# Editing a nanobody against sarcosine oxidase subunit gamma

The target is sarcosine oxidase subunit gamma from Acuticoccus sediminis.

Target sequence: MDEPVKTMSTTVEALPARARFSLRATEADAAAAGEALAVPLGATIGEIAVAGDRRSLRLGPDEWVVVAPLEDAAPMAGAFAASGIAGSLVEISNREVSFAVSGPAAEDLLAHGCPRDLSRMAPGRGARTVFDGLSVVLWHVEDGFEVDVWRSYAPFLEALLTAAQRELAVTV

Starting nanobody, numbered sequentially along the chain: QVQLVETGGGLVQPGGSLRLSCTASGFTFSDYIMTWYRQAPGKQRELVAVIDPEDGKTNYTDSVRGRFTISRDNTKNMVYLQMNSLKPEDTAVYYCNVWRSDSWGQGTQVTVSS

The predicted pose of the binder on its target:
């Protein structure tokens, strides 16, 4: 008598447009940059920090990515320019696409293509990494994961995520 | 309604070249990522090439990188696939599409055989 085949449930969904920035600032300027953008900048590489509908992820010693509602893009760019901070804020809203990967098997899905040990990436953490050879930024958020990719790679990432999702399905 | 018409397929020997063309209508062509897919008999349709509408950045599946070139002409609503150094495993029906569209053309058959 065969044991029942368990179906693993996941959702892969392209997210709507949001304001996105690549921020470069020194450690000494990080607090002022966070104040100008009205979002904390995490002190630890891999830290996600949140203020209301805005969030940041520290990707390197002088690098953060900032995400906000699309309507916030112009005010945030203006506030940063007015701050006089020597770093740079580059709007990348139209250059990247994000996919949400959620559901009970989301971590298992991402493990198919990501070499990073995702069990060590708790909610509130993120990283620059790869998925099946594509460079991505991965966010572990409360509802699962978000995967950011350059727009010209987005169709390939979608195909890879969908293939991984299909491989997890074990029943018809 | 998205409409896509692929042309330029044919029979070619290994090592040969073909140039595929795709005429697109029913959407603002210059705003969208365009793609080429292929489907070999008994296999799922696979993404082959992608071209960004604004900066012209391109990406390819590994098996065609360095041999195939996607390009676009926004004034004619055309996307192209230049296929060089063709191999028997490139034999398939080739389709263009706008990314995330479920509307498909008839495709164009490419057959690489000696």
């Amino acid at each position: 008598m065969d044991e029942p085949v368990k179906t693993m449930s996941t959702t892969v969904e392209a997210l709507p447009a949001r304001a996105r920035f690549s921020l470069r600032a020194t450690e000494a300027d990080a607090a002022a940059a966070g104040e100008a953008l009205a979002v904390p900048l995490g002190a630890t590489i891999g830290e996600i920090a949140v203020a209301g509908d805005r969030r940041s992820l520290r990707l390197g010693p002088d690098e953060w990515v900032v995400v906000a509602p699309l309507e916030d893009a112009a005010p945030m760019a203006g506030a940063f320019a007015a701050s006089g901070i020597a770093g740079s804020l580059v709007e990348i809203s139209n250059r990247e696409v994000s996919f949400a990967v959620s559901g009970p098997a989301a971590e298992d899905l991402l493990a198919h293509g990501c070499p990073r040990d995702l069990s060590r990436m708790a909610p509130g953490r993120g990283a620059r990494t790869v998925f099946d050879g594509l460079s991505v930024v991965l966010w572990h958020v409360e509802d699962g994961f978000e995967v950011d990719v350059w727009r010209s790679y987005a169709p390939f990432l979608e195909a890879l995520l969908t293939a991984a999702q299909r491989e997890l399905a074990v029943t018809v | 309604q998205v409409q896509l018409v692929e042309t330029g397929g044919g029979l070619v020997q290994p090592g040969g070249s073909l140039r595929l063309s795709c005429t697109a209508s029913g959407f603002t062509f210059s705003d969208y990522i365009m793609t080429w897919y292929r489907q070999a008999p008994g296999k799922q349709r696979e993404l082959v090439a992608v071209i960004d509408p604004e900066d012209g950045k391109t990406n390819y599946t590994d098996s065609v990188r360095g041999r195939f070139t996607i390009s676009r002409d926004n004034t004619k609503n055309m996307v192209y696939l230049q296929m060089n150094s063709l191999k028997p495993e490139d034999t398939a029906v080739y389709y263009c599409n706008v990314w995330r569209s479920d509307s498909w053309g008839q495709g164009t058959q490419v057959t690489v055989s000696s």

Every structure and binding outcome here is a computed prediction, with no experimental measurement behind it.

## 1. Y32E

Y32E, in CDR1, gives a better predicted binder and becomes the incumbent. Neither tyrosine nor glutamate holds a steady contact with the target, although the binder's Pro53 now rests against target Arg151. The benefit may be indirect, through loop positioning or extra negative charge in the neighbourhood of that arginine.

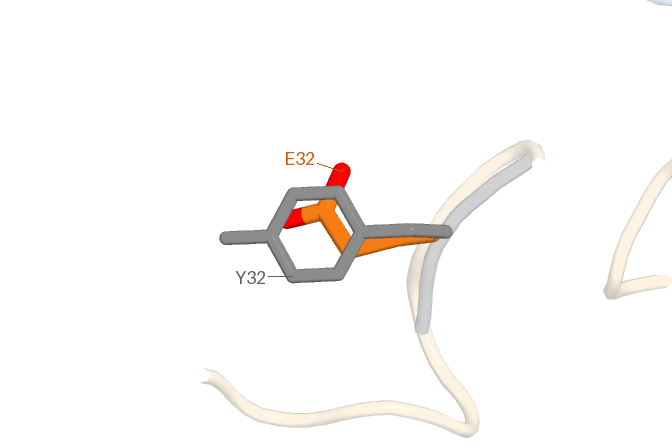
Y32E, with the old side chain in gray and the new in orange; target residues, blue in close-ups, are too distant to appear here. In every panel, a dashed line is a polar contact in that particular model; the text counts only contacts that most of the models share.

## 2. V50I

V50I, in CDR2, makes a much poorer predicted binder and is dropped. Isoleucine meets the same target helix residues as valine, Ser152, Pro155 and Phe156, and the binder's Gln44 even gains a hydrogen bond to target Arg166. The extra carbon may fit awkwardly in this design, but the contacts do not explain the loss.

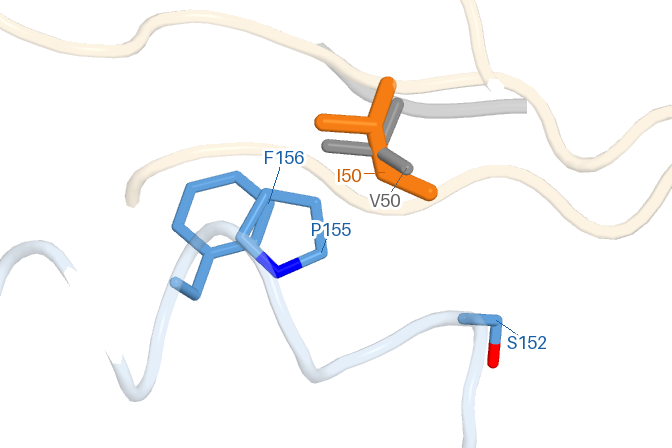
V50I beside target Ser152, Pro155 and Phe156.

## 3. R100P

With R100P, in CDR3, predicted binding is essentially unchanged, so the incumbent stays. Arginine touches target Ala14 and forms a salt bridge with Glu158, whereas proline has no lasting partner. Elsewhere, the binder's Thr35 picks up target Pro155. The salt bridge seems to be worth little, or its loss is offset.

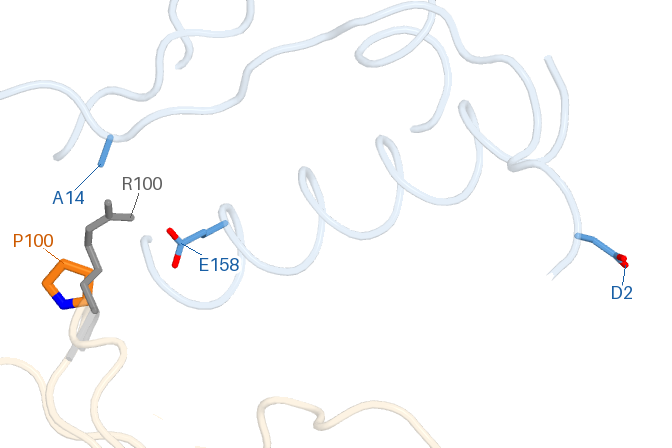
R100P with target Asp2, Ala14 and Glu158.

## 4. N59L

The CDR2 mutant N59L is a poorer predicted binder and is set aside. Asparagine makes hydrogen bonds to the backbone and side chain of target Ser152 while leaning on Tyr153 and Phe156. Leucine touches the same residues without those bonds, and its packing apparently fails to repay the loss.

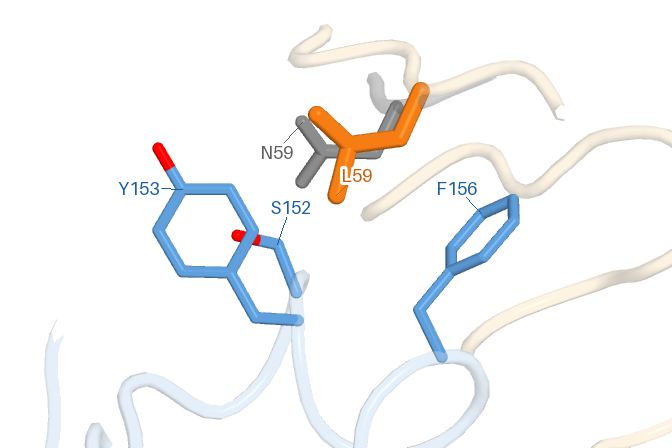
N59L against target Ser152, Tyr153 and Phe156.

## 5. R100Y

R100Y is a far poorer predicted binder than the incumbent. The contacts with target Ala14 and Glu158 disappear, and the binder's Thr35 gains target Pro155. Proline produces the same changes at no cost, so the missing salt bridge cannot by itself explain this result. Perhaps the loop accommodates a bulky aromatic ring badly.

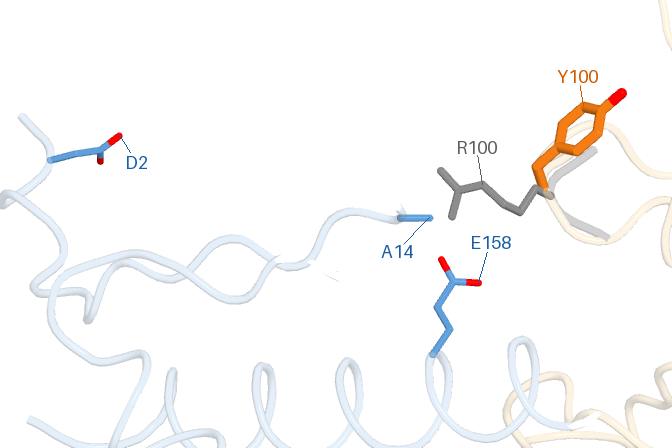
R100Y with target Asp2, Ala14 and Glu158.

## 6. I33E

I33E, in CDR1, yields a much poorer predicted binder, and Ile33 stays. Isoleucine lies against target Arg151. Glutamate might look like a natural partner for that residue, yet the mutant cannot be placed reliably on the target. I suspect this position needs nonpolar packing against the arginine and tolerates a partly buried charge poorly.

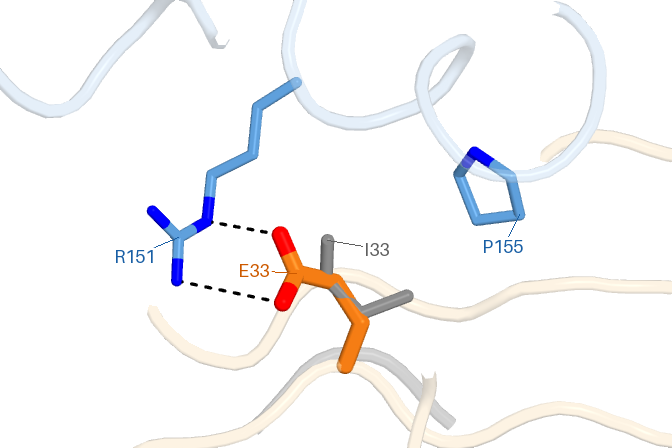
I33E with target Arg151 and Pro155.

## 7. P53G

P53G, in CDR2, produces a better predicted binder and joins Y32E in the incumbent. Proline's contact with target Arg151 goes, and glycine makes no steady contact of its own, but the backbone of the binder's Asp31 now hydrogen-bonds to that arginine. Removing the rigid ring plausibly lets the loops settle around it more comfortably.

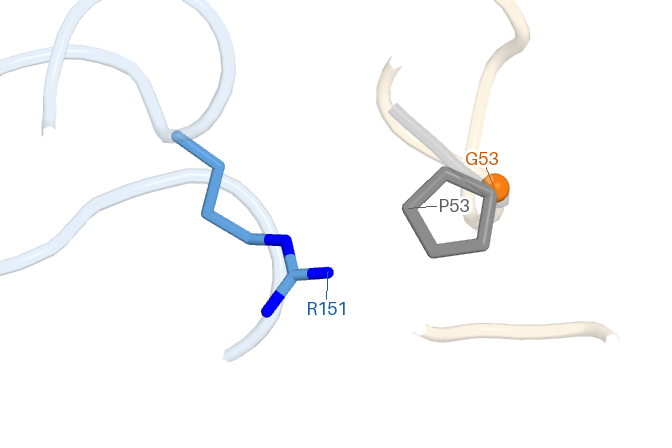
P53G beside target Arg151.

## 8. V50R

V50R leaves the nanobody a far poorer predicted binder and is discarded. Valine sits on target Ser152, Pro155 and Phe156, while the arginine mutant has no dependable bound arrangement. A long, charged side chain is probably hard to house on this largely nonpolar patch.

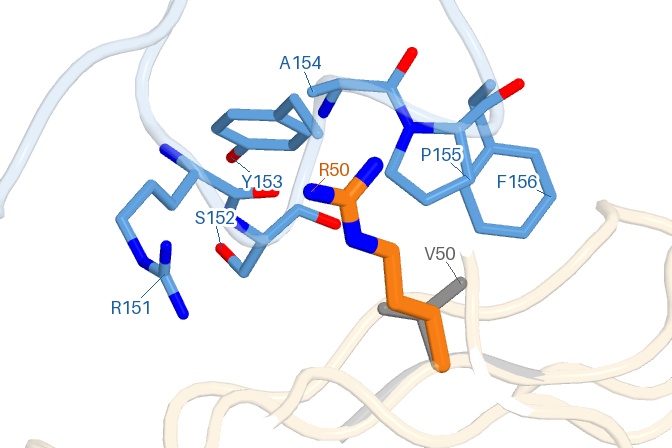
V50R laid onto the incumbent's pose, with target residues Arg151 through Phe156.

## 9. V50I

V50I, now made alongside Gly53, is about level with the incumbent in predicted binding and is not adopted. Isoleucine again keeps valine's partners. The binder's Glu54 gains a salt bridge to target Arg151 and its Lys57 reaches target Ser152, while its Asn59 loses a hydrogen bond to that serine. The same edit is very costly alongside Pro53, so a more flexible loop may absorb the added bulk.

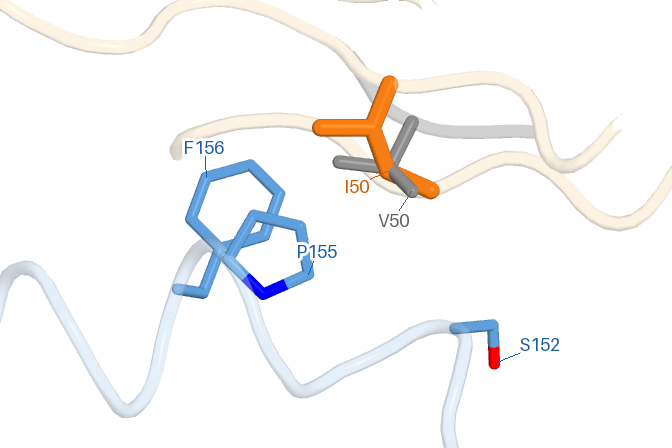
V50I in the Gly53 background, with target Ser152, Pro155 and Phe156.

## 10. D52N

A poorer predicted binder results from D52N, in CDR2, so Asp52 remains. Aspartate nestles against target Arg151 and Ser152 and forms a salt bridge with the arginine. Asparagine offers only a hydrogen bond to it, and the backbone bond from the binder's Asp31 is lost too. Since the two side chains are nearly the same size, charge is the likely difference.

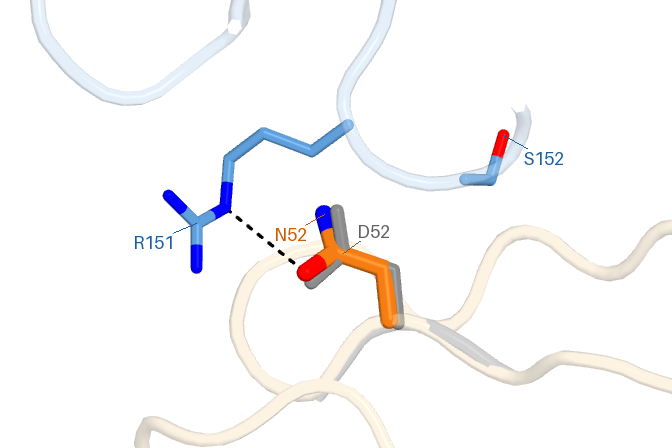
D52N next to target Arg151 and Ser152.

## 11. W99L

The CDR3 edit W99L gives a much poorer predicted binder and is not kept. Tryptophan spans target strand residues Val97 and Phe99 and helix residues Ala154, Pro155 and Glu158, also hydrogen-bonding to the glutamate. With leucine, no convincing complex emerges. It is hydrophobic too, but presumably cannot replace the indole's broad face and hydrogen-bond donor.

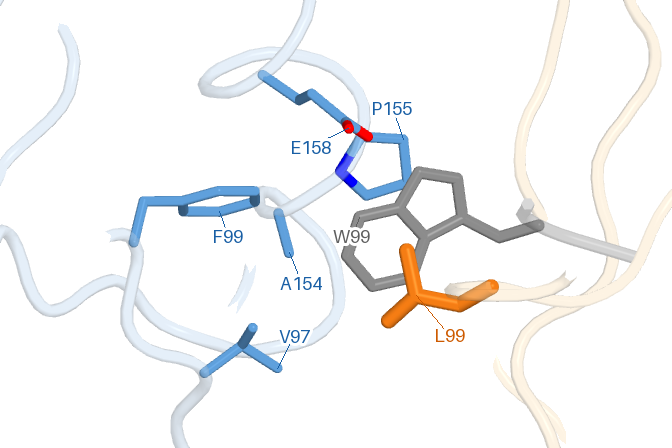
W99L with target Val97, Phe99, Ala154, Pro155 and Glu158.

## 12. R100L

R100L is neither a better nor a poorer predicted binder, and the incumbent keeps its arginine. The salt bridge to target Glu158 gives way to a glancing contact from leucine. Together with the proline mutant, this suggests that the ion pair is dispensable, however attractive it looks.

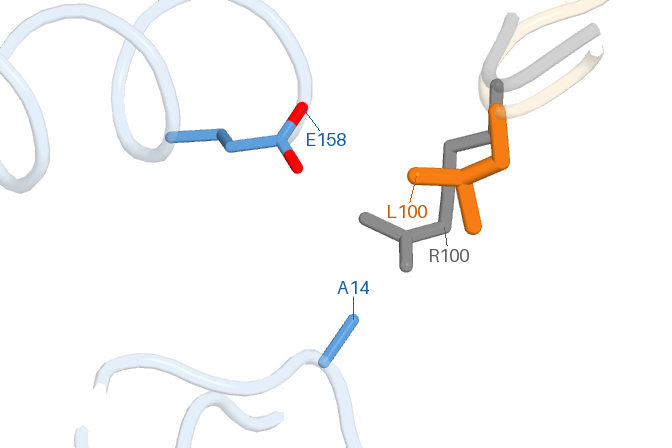
R100L near target Ala14 and Glu158.

## 13. N59V

N59V makes a better predicted binder and is carried forward with Y32E and P53G. Valine gives up the hydrogen bonds to target Ser152 and sits against Ser152, Tyr153 and Phe156. On the binder, Lys57 gains contact with target Ser152 as Val50 loses it, and Thr61 reaches target Phe156. Leucine at position 59 has the same partners yet does worse, albeit in an earlier background, so valine's compact, branched shape may matter more than hydrophobicity alone.

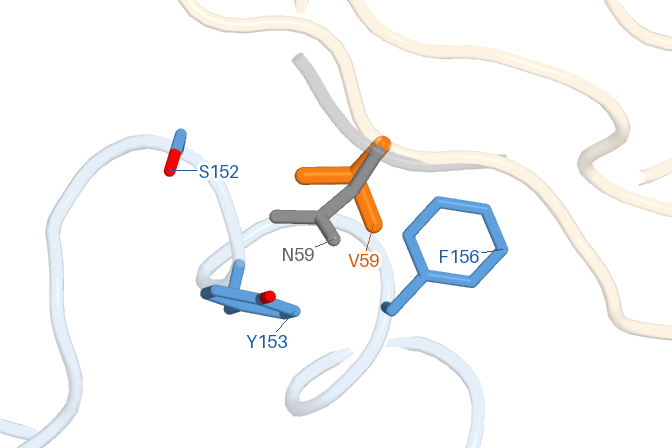
N59V against target Ser152, Tyr153 and Phe156.

## 14. D52S

With D52S, the nanobody is a far poorer predicted binder than the incumbent. Serine still touches target Ser152 but loses both the packing and the salt bridge with Arg151. The binder's Glu54 and Lys57 also lose their packing against target Arg151 and Ser152, respectively, though its Ile33 gains target Pro155. As with asparagine, the missing charge is a likely cause, here perhaps compounded by shorter reach.

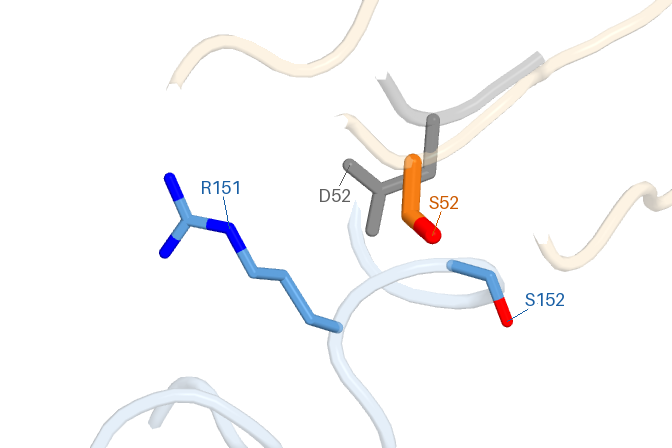
D52S next to target Arg151 and Ser152.

## 15. W99H

W99H is a much poorer predicted binder, so tryptophan stays. Histidine holds on to target Pro155 alone, giving up Val97, Phe99, Ala154 and Glu158, hydrogen bond included. Although aromatic and able to donate such a bond, it appears too small to bridge strand and helix.

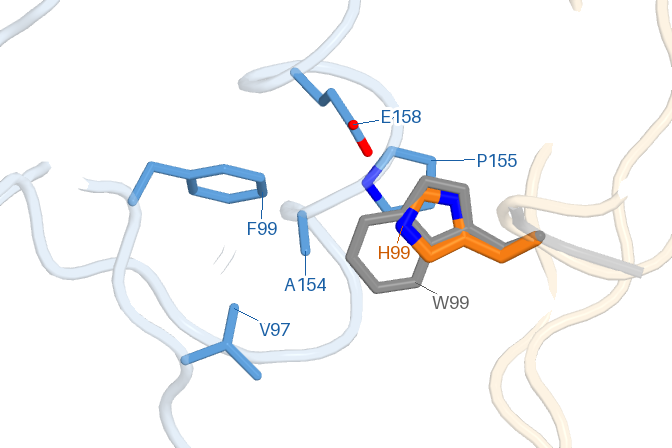
W99H with target Val97, Phe99, Ala154, Pro155 and Glu158.

## 16. E32Y

E32Y, which restores the starting residue, gives a poorer predicted binder, and Glu32 is retained. Either side chain only grazes target Arg151, but with tyrosine the binder's Glu54 no longer lies against that arginine. Glutamate is thus preferred in both backgrounds, probably through an indirect or electrostatic effect.

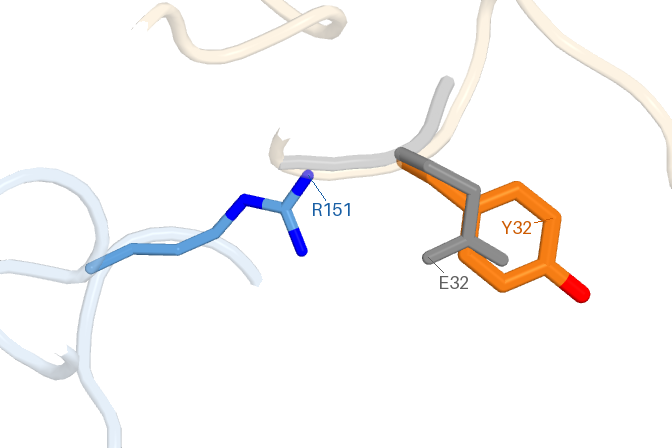
E32Y near target Arg151.

## The final design and what this target wants

The best design carries Y32E+P53G+N59V. It is a far better predicted binder than the starting nanobody, and its interface is modelled with confidence.

Final sequence: QVQLVETGGGLVQPGGSLRLSCTASGFTFSDEIMTWYRQAPGKQRELVAVIDGEDGKTVYTDSVRGRFTISRDNTKNMVYLQMNSLKPEDTAVYYCNVWRSDSWGQGTQVTVSS

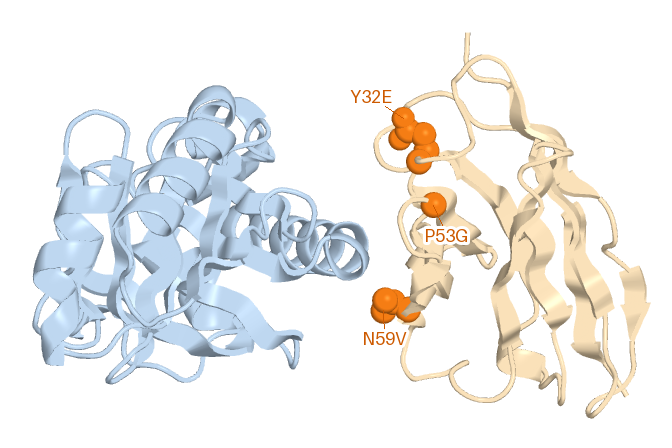
The final complex, with the target in pale blue, the binder in pale orange and the side chains changed by Y32E+P53G+N59V as orange spheres.

The predictions favor a binder that grips the target helix from Arg151 to Glu158. Around target Arg151, they call for aspartate at binder position 52 and nonpolar packing from Ile33, with the binder's Glu54 and Asp31 backbone adding polar contacts. The binder's Glu32 and Gly53 help while making little or no direct contact.

Across target Ser152, Tyr153, Pro155 and Phe156, they favor compact hydrophobic side chains, namely valine at binder positions 50 and 59, flanked by framework Leu47 and Thr61. At binder position 99 they favor tryptophan, which links the helix to target Val97 and Phe99. Binder position 100 is more forgiving, accepting arginine, proline or leucine.

On the binder, the predictions argue against glutamate at 33, arginine at 50, loss of the acid at 52, leucine at 59, smaller side chains at 99, and tyrosine at 32 or 100. Isoleucine at 50 is at best neutral, and its dependence on residue 53 shows why an edit has to be judged in the design that will carry it.